# Varying a nanobody against a phasin helix

The target was a phasin family protein from Hyphomicrobiales, possibly a single domain of it.

Target sequence: MAYGKLSENGLKTAIDQTKEAIQRGHDLLKTVAEKPTTKGLELVAASTPLLIEKLEQDLAKLEKALEKKSKA

The binder was a nanobody of 121 residues, numbered sequentially along its chain.

Starting sequence: QVQLVESGGGLVQAGGSLRLSCAASGFTLSDYVAYWYRQAPGKEREWVAAISSSGRIIRYADSVKGRFTISRDNAKNTVYLQMNSLKPEDTAVYYCNVLSVDASGGFPNYWGQGTQVTVSA

Predicted starting complex, target first:
């Protein structure tokens, strides 16, 4: 819904940016899993999966919006 | 006009319960990961609990596991912290914080002003 105003190229760019952010989140989780003992790392380990879930939801919405724009 | 407001704090005896609420206005909480933090006098602010935007992923600090429950009602634009079996060491100002991430790389972020919880022996 919020993505209906983006052009097809705008949607493709947003999709790519979202995939890169998800990958950075996963890379961060791997790094933190090796050293999960500090308060700062505890919060990052707790928070990053939650932010990845939000990004994955956004990606699904963006991909649906691109599919609709491509068929129009 | 964007606000995040905590409520439900107060004075309670050890062993008691309180329910904190965090209500958002001017923006939609369903796009945000939500957190509770607390800060006791003279101490660093510490993370307490987190809940994903959908509510599917929930995390707690070790000090509160089994006693506190974070929840959300996205239709009411509100996040909750149910605190049971309260101890004097739970005495603190409790803060609601919400964070998101958007495709442009922004991390929109809001804090409430806090609500005092005091647990007497």
């Amino acid at each position: 819904m919020a993505y209906g105003k983006l052009s097809e190229n705008g949607l493709k760019t947003a999709i790519d940016q979202t995939k890169e952010a998800i990958q950075r989140g996963h890379d961060l989780l791997k790094t933190v899993a090796e050293k999960p003992t500090t308060k700062g790392l505890e919060l990052v380990a707790a928070s990053t999966p939650l932010l990845i879930e939000k990004l994955e939801q956004d990606l699904a919405k963006l991909e649906k919006a691109l599919e609709k724009k491509s068929k129009a | 006009q964007v606000q995040l407001v905590e409520s439900g704090g107060g004075l309670v005896q050890a062993g008691g319960s309180l329910r904190l609420s965090c209500a958002a206005s001017g923006f939609t909480l369903s796009d945000y990961v939500a957190y509770w933090y607390r800060q006791a006098p003279g101490k660093e602010r510490e993370w307490v609990a987190a809940i994903s935007s959908s509510g599917r992923i929930i995390r707690y600090a070790d000090s509160v596991k089994g006693r506190f429950t974070i929840s959300r009602d996205n239709a009411k634009n509100t996040v909750y912290l149910q605190m049971n079996s309260l101890k004097p060491e739970d005495t603190a100002v409790y803060y609601c914080n919400v964070l998101s991430v958007d495709a442009s790389g922004g991390f929109p972020n809001y804090w409430g002003q806090g609500t005092q919880v005091t647990v007497s022996a």

The modelled site lay mainly along one target helix, where nonpolar L43, A46, L50, L51 and L55 sat among polar E42, S47, E53, K54 and Q57. Structures and the effects of changes were all predicted by computer, not measured. Every trial altered the best binder so far, the incumbent, and was compared with it.

## CDR2 and the neighbouring loops

Trial 1 combined D31W, S52T, S53D and S100Y, and predicted binding was sharply reduced. Binder S52 had rested on target L50 and hydrogen-bonded to target E53, while binder S53 had bonded to target Q57. An aspartate near that glutamate may have been repelled, but the variant had no reliable pose to show it.

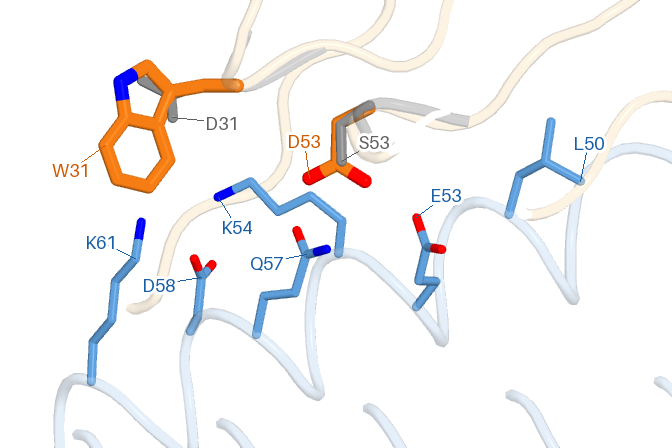
D31W and S53D near target E53, K54 and Q57, with the variant laid onto the earlier pose (old side chains gray, new ones orange, target residues blue). Each close-up shows one of several predicted models, with close polar atoms joined by dashes; the description keeps to bonds found in a majority of the models.

In trial 2, D31S, S52T, L99G and A103G gave what was expected to be a much weaker binder, again without a dependable pose. Glycine removed the side chain that binder L99 had laid against target L51. Threonine kept a hydroxyl at position 52, though its extra methyl may have fitted poorly.

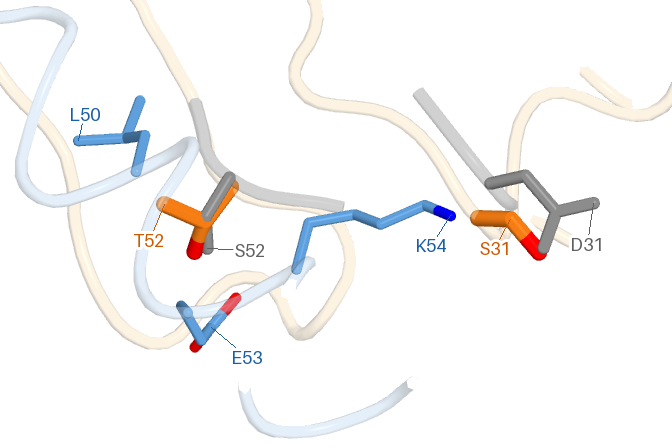
S52T and D31S near target L50, E53 and K54, with the variant laid onto the earlier pose.

Trial 3 paired S54G with A103L and was predicted to diminish binding greatly. Glycine lacked the hydroxyl through which binder S54 had bonded to target E53, and leucine added bulk where A103 had only grazed target A14, Q17 and T18. With the binder's placement uncertain, either change could have been responsible.

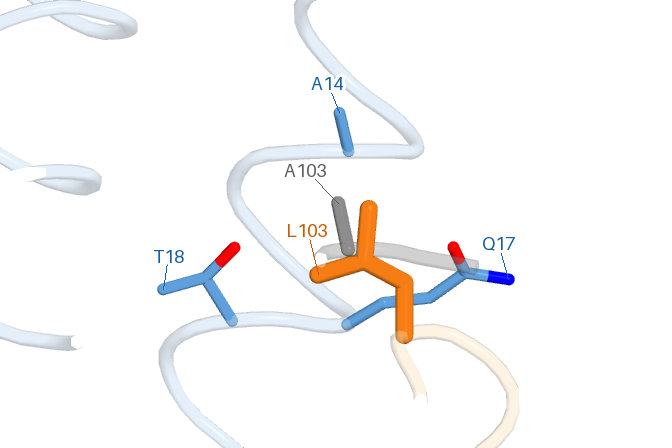
A103L beside target A14, Q17 and T18.

With S53Y, R56Y, R59I and V101I in trial 4, predicted binding fell steeply, and no credible pose emerged. Binder V101 had nestled against target L51 and L55, its backbone bonded to target K54. Isoleucine may have crowded that spot, but the contacts of S53 with target Q57 and R59 with target A46 were also at stake.

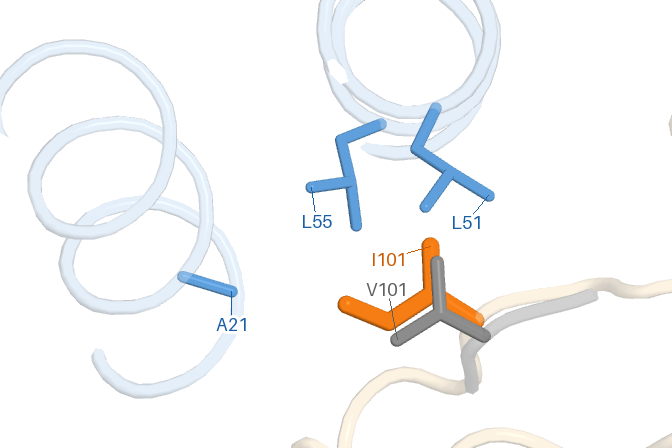
V101I beside target A21, L51 and L55.

Trial 5, S54E with R59H, was expected to be a far weaker binder and could not be placed with confidence. An acid replaced the serine bonded to target E53, plausibly turning attraction into repulsion. Histidine also offered less reach than the arginine that had lain against target A46.

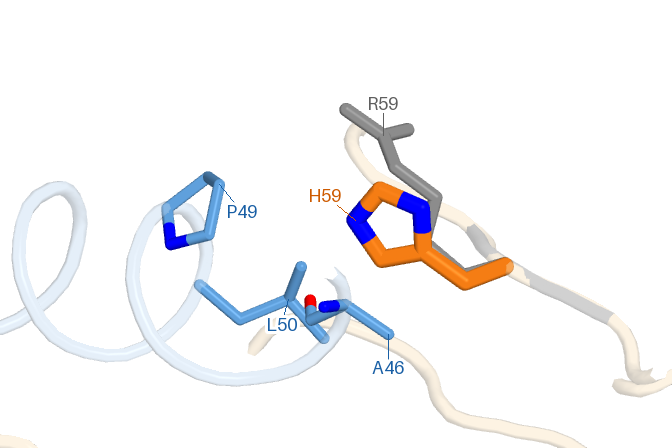
R59H near target A46, P49 and L50, with the variant laid onto the earlier pose.

## CDR3 and the edge of the site

S100T and A103G, in trial 6, left predicted binding essentially unchanged. Threonine brushed target K54 as serine had, and glycine kept only a light touch on target Q17. Binder V33 lost contact with target L51, and V101 lost its backbone bond to target K54, at no evident net cost. The starting design remained the incumbent.

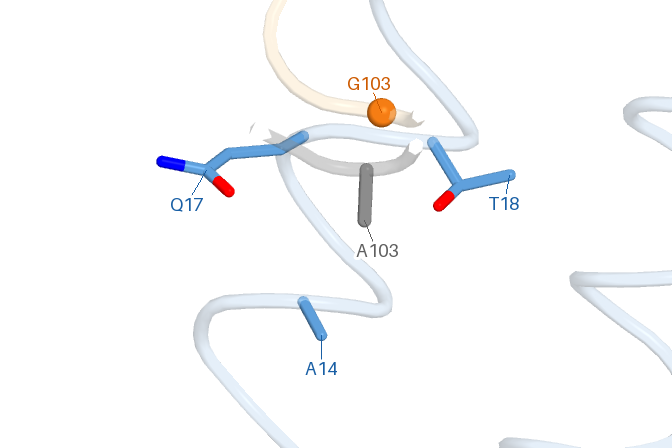
A103G beside target A14, Q17 and T18.

Trial 7 introduced Y35T and A103W, which were predicted to diminish binding severely. Binder Y35 had lain against target L43 and S47 and hydrogen-bonded to the latter, a distance threonine probably could not span. Tryptophan may also have been too large for position 103. No trustworthy pose separated these possibilities.

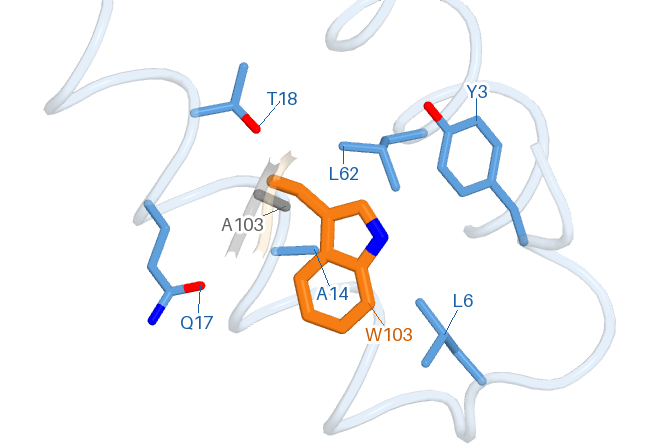
A103W near target A14, Q17 and T18.

In trial 8, S100T with D102T improved predicted binding, and this variant became the incumbent. Binder D102 had made no steady contact, whereas T102 grazed target L55. T100 still brushed target K54, and the V101 backbone bond was lost. These contacts hardly explained the gain, although removing a charge near a nonpolar patch may have helped. S100T had brought no gain in trial 6, which pointed toward D102T without isolating it.

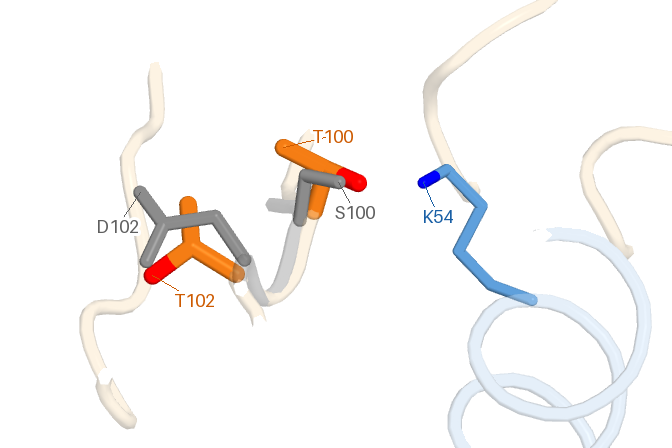
S100T and D102T with target K54.

## The CDR2 serines and the L50 patch

Trial 9 tried S53R and S54G, and predicted binding was greatly reduced, with no settled pose. Both hydroxyls that had bonded to target Q57 and E53 were gone. Arginine might have paired with a nearby acid, but any such attraction apparently did not compensate.

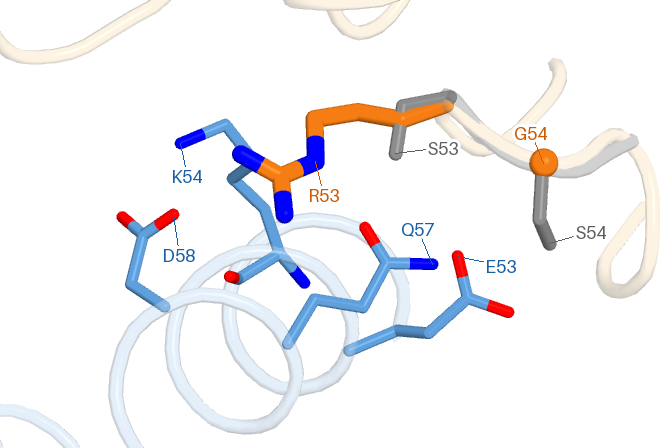
S53R and S54G near target E53, K54 and Q57, with the variant laid onto the earlier pose.

Trial 10 brought I57L, A103G, G106Y and N109S, which were predicted to boost binding and were carried into the new incumbent. Binder L57 kept isoleucine's contacts with target L50 and E53 and also reached target P49, perhaps because leucine branches farther from the backbone. G103 only skimmed target Q17, T18, A21 and L55, where alanine had pressed on Q17. Positions 106 and 109 made no steady contact before or after, and the V101 backbone bond to target K54 returned. No single change could be credited.

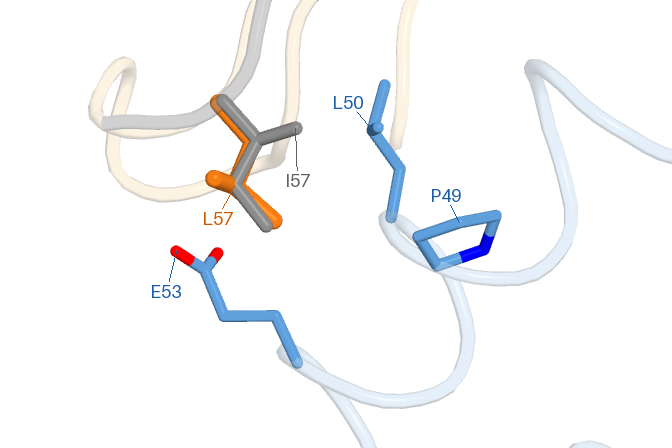
I57L beside target P49, L50 and E53.

The variant in trial 11, carrying V33F, L57V, R59L and V101N, was expected to bind much more weakly and had no reliable pose. Binder V33 had fitted against target L50 and L51, where phenylalanine may have been too bulky. Valine shortened position 57, leucine shortened position 59, and asparagine put a polar group where V101 had met target leucines.

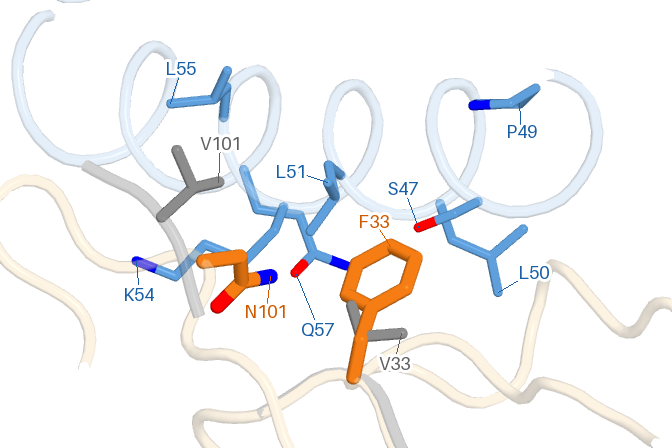
V33F and V101N near target L50, L51 and L55, with the variant laid onto the earlier pose.

S52K and S54H, in trial 12, were predicted to diminish binding markedly. The binder shifted to a different pose, leaving behind the serine bonds to target E53. Binder K52 now formed a salt bridge with target E42 and bonded to target T37 and the backbone of V32 and K35. H54 lay against target E34, K35 and P36. These new contacts evidently did not make up for the original fit.

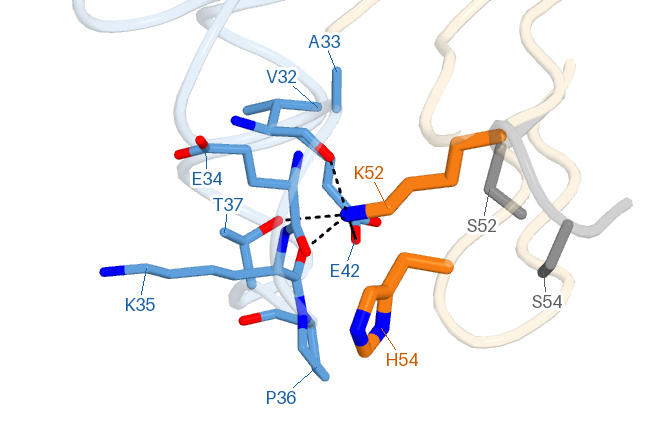
S52K and S54H near target V32, E34, K35, T37 and E42, with the earlier binder laid onto the variant's pose.

## Around target E53 and L55

After R59K and T102N in trial 13, predicted binding was about the same, so the incumbent stayed. Lysine preserved arginine's contact with target A46 and added target L50, suggesting that either long, flexible chain suited the position. Binder N102, like T102, only brushed target A21, L55 and D58, and it no longer touched target M1 or K54.

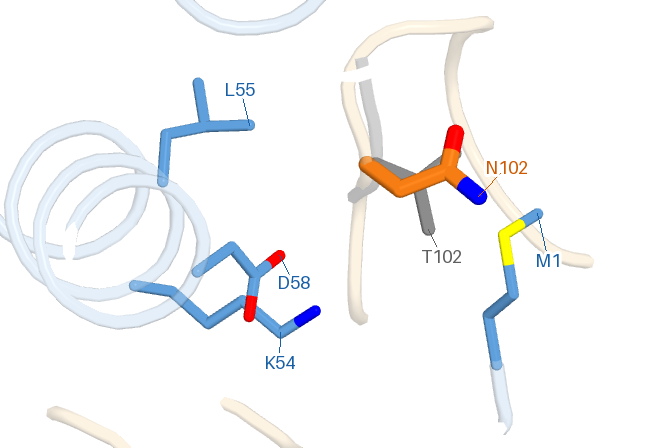
T102N near target M1, K54, L55 and D58.

Trial 14 combined S52W, R56Y, G103T and S104N, and predicted binding dropped heavily. In the incumbent, binder R56 formed a salt bridge with target E53, which tyrosine could not do. Tryptophan also replaced the small serine tucked against target L50 and E53. The other changes affected only glancing contacts, but without a dependable pose the cause stayed uncertain.

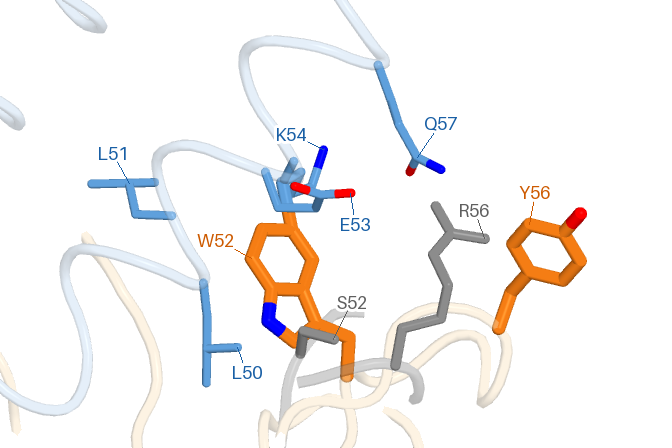
S52W and R56Y near target L50, E53 and K54.

I51V, S54L, V101R and T102P made trial 15 a far weaker binder in the prediction, with no convincing pose. Leucine could not keep the S54 hydrogen bond to target E53. Arginine brought charge and length to the spot where valine had met target L51 and L55, and proline may have constrained the loop. Binder I51 had merely grazed target L50.

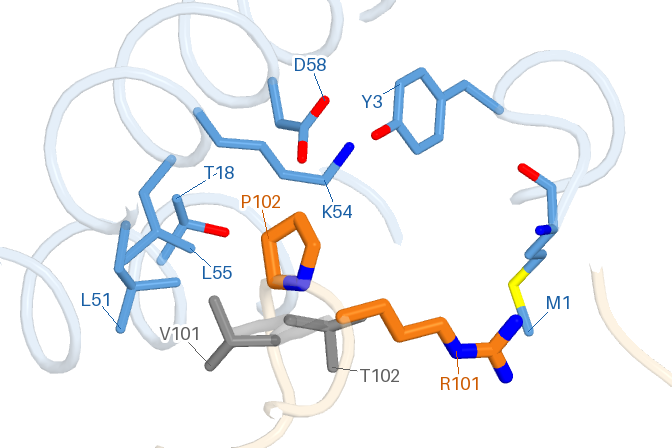
V101R and T102P near target L51, K54, L55 and D58.

Trial 16 made the conservative-looking changes D31E, S54D, L99V and V101I, yet predicted binding was strongly reduced and the pose was unresolved. Binder D31 and L99 had touched the target only lightly. Likelier causes were an acid facing target E53, as in trial 5, or a larger side chain against target L51 and L55, as in trial 4.

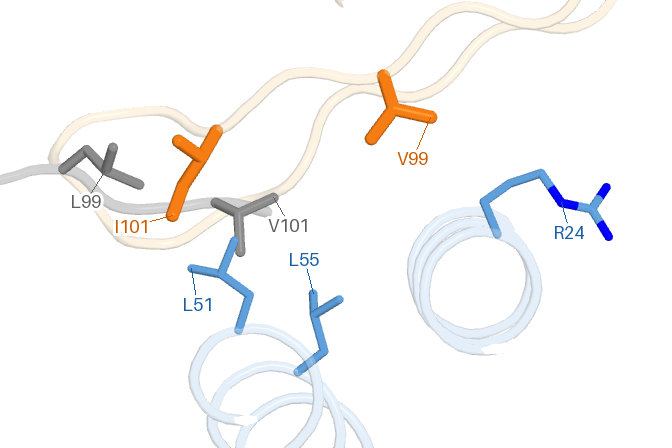
V101I and L99V near target R24, L51 and L55.

In trial 17, Y35V, S53N, R56K and T102V were predicted to diminish binding substantially. Binder V35 lost tyrosine's bond to target S47 and only skimmed target L43, while K56 failed to keep the salt bridge with target E53. V102 made no steady contact, and the V101 backbone bond disappeared. N53 did gain a bond to target Q57 and closer contact with target K54, and binder D62 no longer sat near the like-charged target E42, but the losses seemingly outweighed this.

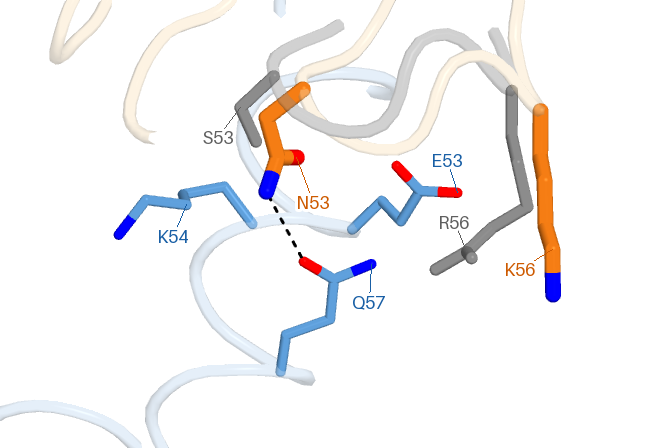
S53N and R56K beside target E53, K54 and Q57.

## The whole interface

The best design was that of trial 10, carrying I57L, S100T, D102T, A103G, G106Y and N109S. It was expected to be a much stronger binder than the starting design, although its modelled interface was only moderately certain.

Final sequence: QVQLVESGGGLVQAGGSLRLSCAASGFTLSDYVAYWYRQAPGKEREWVAAISSSGRLIRYADSVKGRFTISRDNAKNTVYLQMNSLKPEDTAVYYCNVLTVTGSGYFPSYWGQGTQVTVSA

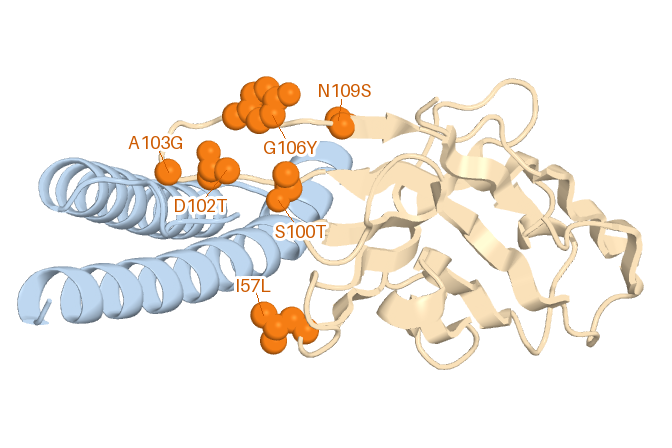
The final complex, with the target pale blue, the binder pale orange and the side chains that differ from the start as orange spheres.

The predictions favored compact nonpolar side chains over the target's leucines: binder V33 on L50 and L51, V101 on L51 and L55, and L57 on P49 and L50. Binder aromatics Y35, Y37 and W47 covered the target stretch from E42 to S47, with Y35 supplying a hydrogen bond, and binder E46 paired with target K39. Target E53 was served by the small hydroxyls of binder S52 and S54 and the charge of R56. Binder position 59 accepted arginine or lysine, while a neutral polar residue at 102 and glycine or alanine at 103 suited the edge.

The predictions disfavored variants that replaced the CDR2 serines, brought acids near target E53, shortened binder Y35, altered V101 or enlarged position 103. Because every trial combined changes, each of these preferences remained an inference.